A minibinder against an NADPH-dependent oxidoreductase

Our target was an NADPH-dependent oxidoreductase from Balneolaceae.

Target sequence: MSLIHILSSTDRPGSNALKVSEYASNLIAENAECRIFSLMDFPLADVHGGKYGSTPDSVKEFNESFLEADGFLFVIPEYNGGFPGILKVFFDYLPFPKAMEMVPVSTIGEAAGAFGALRPVEQFEQLLKYRKAYVYPERMFIQRVNDSFDPEKGLSSDLLQDLLESQLRNFPDFVDQIAERKKEKAVS

Starting binder: RELTAQEVLYLYGENIVDSITKNGKYFPDPEIRAKAYRLMEASEQGTEAGKEAEEELARLVMEALQ

Here is the predicted structure of the unmutated complex.
């Protein structure tokens, strides 16, 4: 059974991204082992002052713990038409080139507005593709998250709830397939 | 059953955002495209006015797809 780590991709306390992460983890846990990480726990203060290329031990420790999974789900809010700046800082410190290479990744955008962080997700997917991740086609945008999303019941629209459940039920199977493919390559 | 404004914008969102912001494909009339742009911006607010803009934008989208 594969291990999937979910990243709540903001440091905002009490965030909708964390609530969505918790909801998503319950559905993923039906078919995979699951753990939630939050950028509230990312040691942002330790990278201030130009630490790129000289990664602090606290950041290495966070990254090593996060990266101990077979696949990843990023839950991404919209900040100013993009993804949160702390997500980019976190991403910059992932070990190059291997951290995301040939790793299955899916995304959930969430926002107060009508498009559910469509732009932030598309922007982040470009970074994932640069790092050669397997960007999973089923992704989700939670529009009007304060009105449409219930932390226990999910989405108010039956159609959109069906899509969310499809994403979260099918992603573990994809992660399993990629994990098996990596085992086969490692033997050869 | 009839799609809600939320569902319309979900299903067509990428293509419509690209049409509004990049290429004009589904909004060739510049006045309508400018209106769609203003509604798209207003709809990003999590307010009652944002919901009203979302509903009006969904209507424009459905008209554009006919």
């Amino acid at each position: 059974m594969s291990l999937i780590h979910i990243l709540s991709s903001t440091d905002r306390p009490g965030s909708n991204a964390l609530k969505v992460s918790e909801y998503a983890s319950n559905l993923i846990a039906e078919n995979a082992e699951c753990r939630i990480f939050s950028l509230m726990d990312f040691p942002l203060a330790d990278v201030h002052g130009g630490k790129y290329g000289s990664t602090p031990d606290s950041v290495k420790e966070f990254n090593e713990s996060f990266l101990e999974a077979d696949g990843f789900l990023f839950v991404i809010p919209e900040y100013n038409g993009g993804f949160p700046g702390i997500l980019k800082v976190f991403f910059d410190y992932l070990p190059f080139p291997k951290a995301m290479e040939m790793v299955p990744v899916s995304t959930i955008g969430e926002a107060a507005g009508a498009f559910g962080a469509l732009r932030p997700v598309e922007q982040f997917e470009q970074l994932l593709k640069y790092r050669k991740a397997y960007v999973y086609p089923e992704r989700m945008f939670i529009q009007r998250v304060n009105d449409s999303f219930d932390p226990e019941k999910g989405l108010s629209s039956d159609l959109l709830q069906d899509l969310l459940e499809s994403q979260l039920r099918n992603f573990p199977d994809f992660v399993d397939q990629i994990a098996e493919r990596k085992k086969e390559k490692a033997v050869s | 059953r009839e799609l809600t404004a939320q569902e319309v914008l979900y299903l067509y969102g990428e293509n419509i955002v690209d049409s509004i912001t990049k290429n004009g494909k589904y909004f060739p009339d510049p006045e309508i495209r400018a209106k769609a742009y203003r509604l798209m911006e207003a709809s990003e607010q999590g307010t009652e006015a944002g919901k009203e803009a979302e509903e009006e934008l969904a209507r424009l989208v459905m008209e554009a797809l006919q």

Every structure and binding outcome here was predicted by computer, and none was checked by experiment.

1. The first variant made two swaps in the binder, D to E at position 18 in the first helix and Q to M at position 45 in a loop. It was predicted to be about as able to bind as the starting design, which remained our incumbent, the best design so far. Neither residue at position 18 kept steady contact with the target. Position 45 hydrogen-bonded to the target's R144 through its backbone, which methionine could do just as glutamine had.

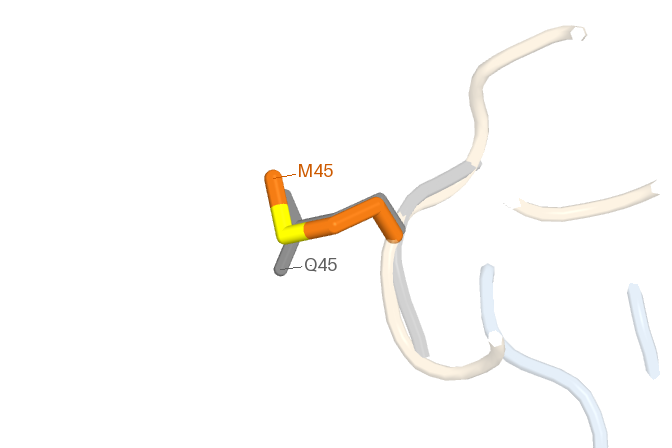
Q to M at position 45, with the old side chain gray and the new one orange; target residues, blue in other close-ups, were too distant to draw. The close-ups each come from a single predicted structure, whose polar contacts are dashed; only those that persist from model to model count as bonds in the text.

2. Next came L to F at position 11, together with D to E at position 18, both in the first helix. Predicted affinity improved over the incumbent, and both swaps were carried forward. The leucine had made no lasting contact, whereas phenylalanine rested against the target's L159, L160 and L163. Elsewhere, the binder's E7 and I16 gained contact with the target's L159 and F115 respectively, and its V17 lost the target's L118. Since position 18 still sat idle, the likely explanation was a larger hydrophobic side chain reaching a patch of leucines, although F11 was never added alone.

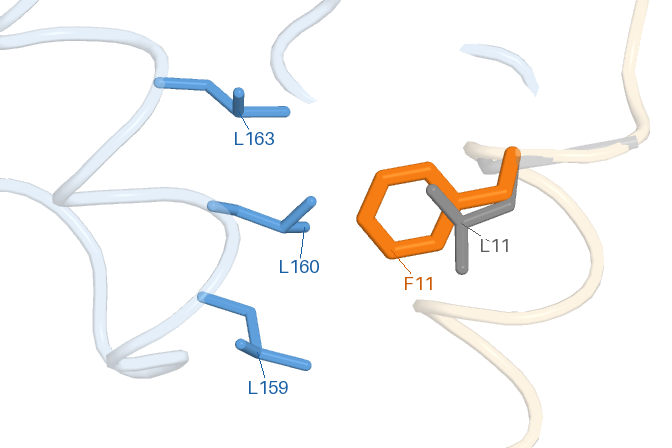
L to F at position 11, with target residues L159, L160 and L163.

3. The third variant combined F to M at position 11 with L to F at position 57, in the third helix. Relative to the incumbent, the pair greatly weakened the modelled association and was dropped. Methionine only grazed the target's L159, giving up the rest of the leucine patch. Position 57 still met the target's F115, but the binder's L9 and I16 no longer did. Losing the ring at position 11 may have hurt, as may crowding around F115; we could not separate the two.

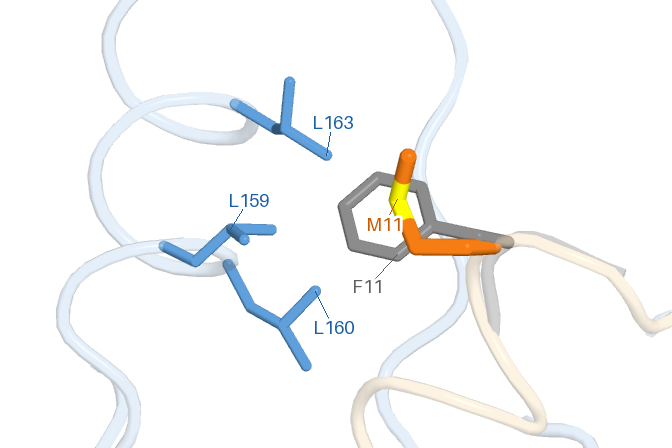
F to M at position 11, with target residues L159, L160 and L163.

4. Then we had E to F at position 54, also in the third helix. Placed in the incumbent, it shifted predicted binding very unfavorably and was discarded. Glutamate had lain against the target's A114 and formed a salt bridge with its R144. Phenylalanine touched both but could not pair with the charge, and the backbone hydrogen bond between the binder's S43 and the target's A114 disappeared. The bulky ring plausibly disturbed the fit against this target loop.

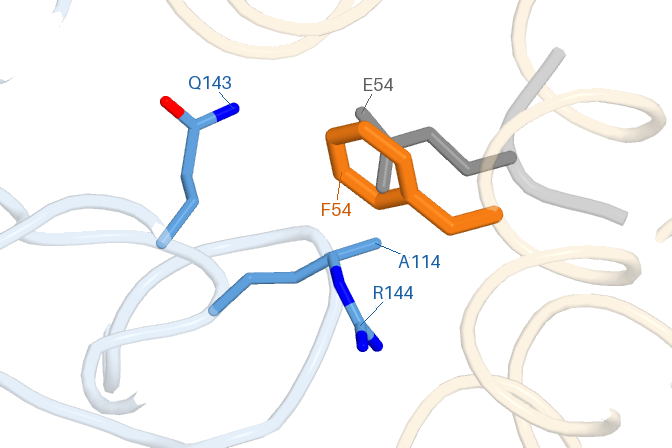
E to F at position 54, with target residues A114, Q143 and R144.

5. This variant paired E to R at position 14, in the first helix, with G to P at position 24, in a loop. With these in place, the target was expected to be engaged far worse than by the incumbent, which stayed. Glutamate had touched the target's L118 and made a salt bridge with R139, despite the like charge of nearby E122. Arginine traded all that for a salt bridge with E122, and the binder's I16 and L57 lost the target's F115. Position 24 stayed off the interface, but replacing flexible glycine with proline can strain a loop, so either swap could have been responsible.

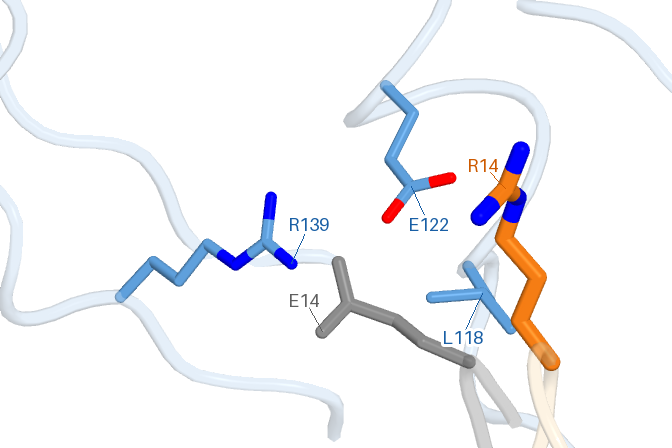
E to R at position 14, with target residues L118, E122 and R139.

6. The variant with L to Q at position 9, in the first helix, was predicted to leave the binder much less able to bind, and was set aside. Glutamine kept leucine's contact with the target's F115 and even added A114, yet the binder's I16 and L57 came away from F115. A polar amide probably fitted poorly among the hydrophobic side chains surrounding that ring.

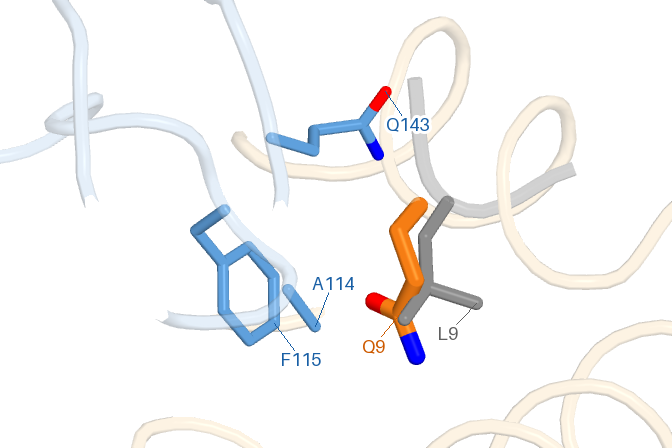
L to Q at position 9, with target residues A114, F115 and Q143.

7. One residue along came Y to M at position 10. Computed affinity diminished versus the incumbent, so tyrosine stayed. Its ring had spanned the target's M140, F141, Q143, L160 and L163, and methionine fell short of Q143 and L163. A slender, flexible chain apparently covered this surface less well than a broad ring, even though the binder's Q6 gained a hydrogen bond to the backbone of the target's Q143.

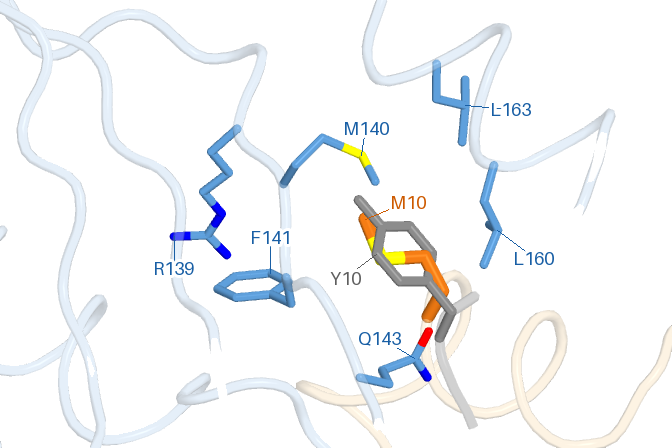
Y to M at position 10, with target residues including M140, F141, Q143, L160 and L163.

8. Still in the first helix, we turned to E to W at position 7. Relative to the incumbent, it weakened the predicted association and was not kept. Glutamate had hydrogen-bonded to the target's S157 while leaning on L159 and L160; tryptophan retained only L159. This edge of the leucine patch seemed to benefit more from a hydrogen-bond acceptor than from extra hydrophobic bulk.

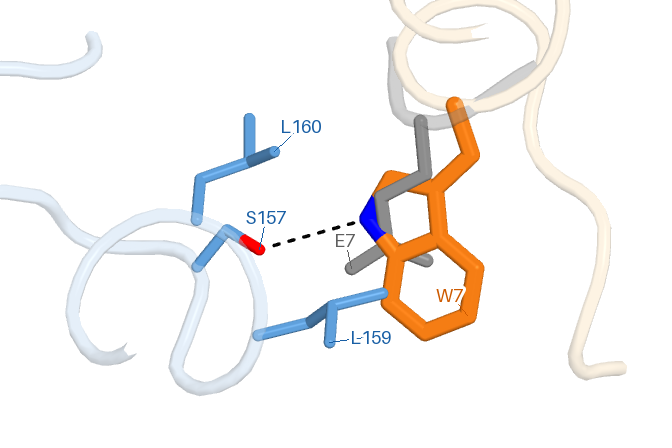
E to W at position 7, with target residues S157, L159 and L160.

9. The next swap was S to F at position 43, in the second helix. Placed in the incumbent, it moved modelled binding sharply for the worse, so serine remained. Phenylalanine touched the target's A114, but serine's backbone-to-backbone hydrogen bond with that residue was gone, as was the contact of the binder's L9 with the target's F115. Even a backbone bond can depend on the side chain, and here a large one presumably held the chains apart.

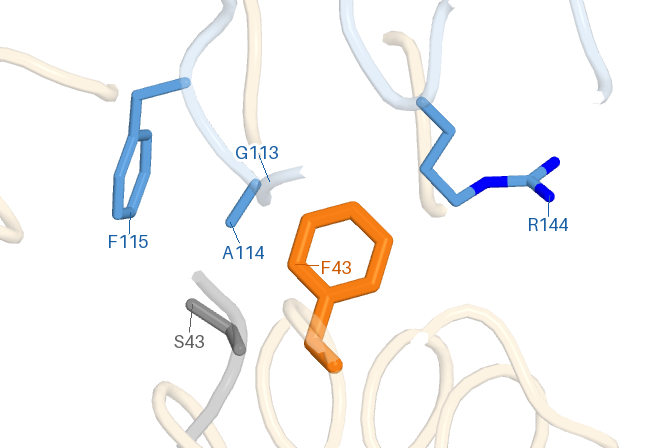
S to F at position 43, with target residues G113, A114, F115 and R144.

10. Then came E to S at position 54. With serine in place, the target was predicted to be engaged better, and this variant became the incumbent. Serine merely brushed the target's A114 and gave up the salt bridge to R144, so the contacts did not explain the gain. Taken with the phenylalanine result, it suggested that small size mattered more here than charge pairing.

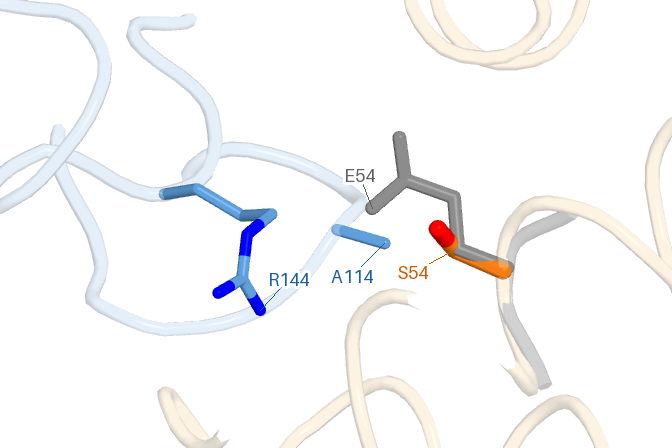
E to S at position 54, with target residues A114 and R144.

11. The variant with E to P at position 14 was expected to bind about as well as the incumbent, which kept its place. Proline held on to the target's L118 but lost both the salt bridge with R139 and the like-charge encounter with E122. Perhaps the lost attraction and the relieved repulsion roughly cancelled. Proline often disrupts helices, but no net cost showed here.

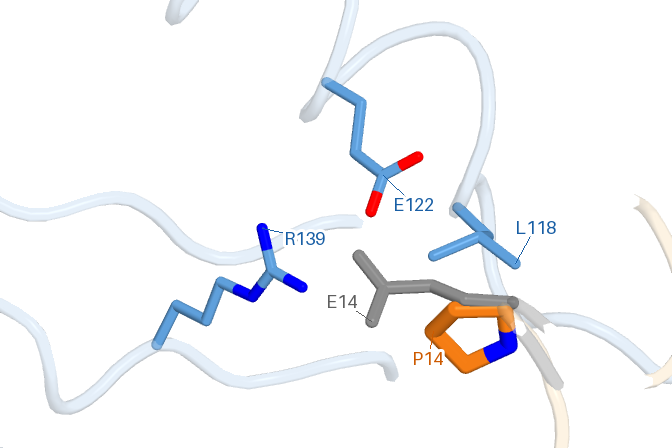
E to P at position 14, with target residues L118, E122 and R139.

12. Here I to L at position 32, in the second helix, accompanied Q to M at position 45. Predicted affinity was essentially retained, and the incumbent stood. Position 32 had no stable target contact in either form, and the backbone at position 45 again kept its hydrogen bond to the target's R144.

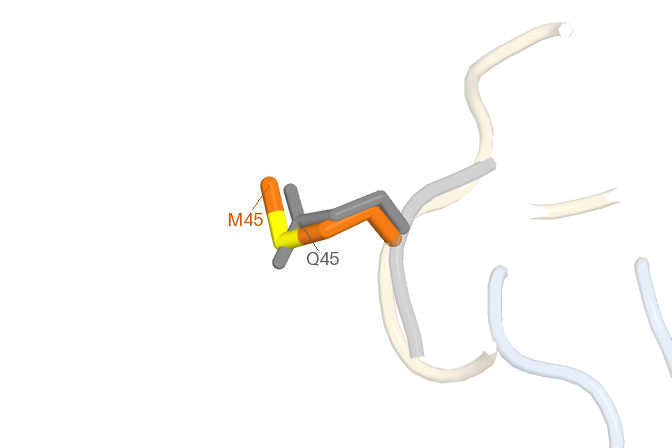
Q to M at position 45, with no target residue near enough to draw.

13. Back in the first helix, we had V to F at position 8. Relative to the incumbent, it did not appreciably alter the computed association and was not adopted. Neither side chain settled against the target, so the added ring presumably had nothing there to cover.

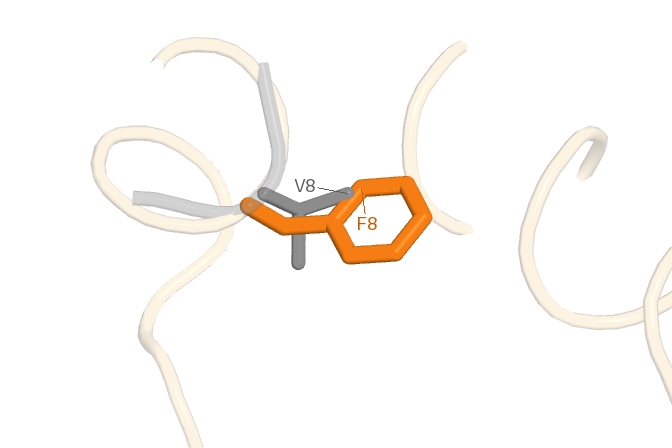
V to F at position 8, with no target residue near enough to draw.

14. This variant joined E to W at position 14 with K to N at position 51, in the third helix. Placed in the incumbent, the pair shifted predicted binding unfavorably and was dropped. Tryptophan kept only the target's L118. Asparagine preserved lysine's contact with the target's R144 and added hydrogen bonds to R144 and D147, while the binder's E44 gained a salt bridge with the target's R119. However, the binder's Q45 and T47 lost their backbone bonds to R144, and its I16 left the target's F115. The losses apparently outweighed the gains, though neither swap could be blamed alone.

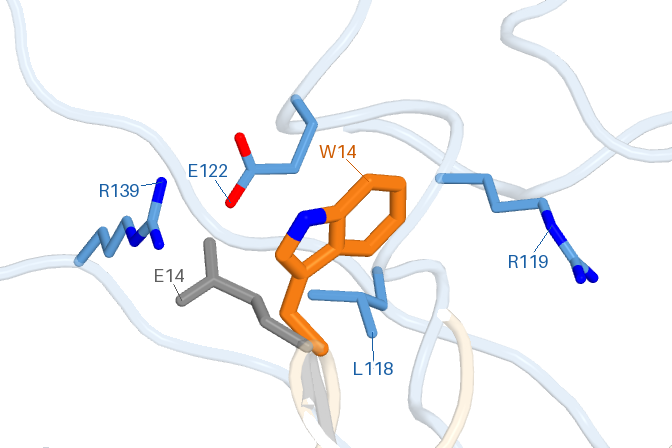
E to W at position 14, with target residues L118, R119, E122 and R139.

15. With E to Y at position 14 in place, the target was modelled as less well engaged than by the incumbent, so glutamate stayed. Tyrosine lay against the target's E122 but lost L118 and the salt bridge to R139. Because proline had shed that bridge without apparent cost, the ring's bulk or the missing L118 contact seemed the likelier cause.

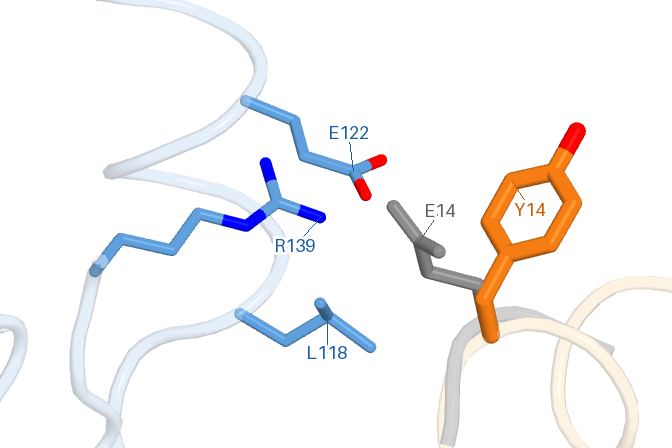
E to Y at position 14, with target residues L118, E122 and R139.

The best design overall was therefore variant 10, predicted to bind far better than the start, through a confidently modelled interface. It carried L to F at position 11, D to E at position 18 and E to S at position 54.

Final binder: RELTAQEVLYFYGENIVESITKNGKYFPDPEIRAKAYRLMEASEQGTEAGKEASEELARLVMEALQ

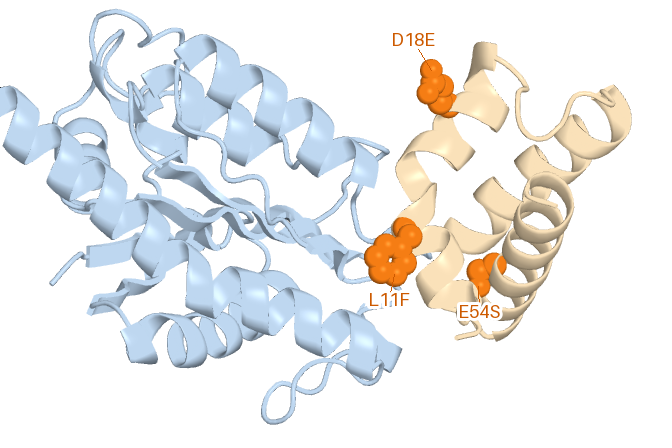
The final complex, with the target pale blue, the binder pale orange and the side chains changed from the start as orange spheres.

So what did this target want? The predictions favored a first helix with aromatic rings at positions 10 and 11, together covering the target's M140, F141 and leucine patch, and a hydrogen-bonding glutamate at position 7 facing the target's S157. They favored hydrophobic surroundings for the target's F115, supplied by the binder's L9, I16, V17, M40 and L57. Near the target's A114, they preferred small serines at binder positions 43 and 54, with the binder's loop backbone bonding to the target's R144. Position 14 accepted glutamate or proline, both touching the target's L118. The things to avoid, by these predictions, were a polar residue at position 9, methionine in place of the ring at 10 and probably 11, and bulky rings at positions 7, 14, 43 and 54.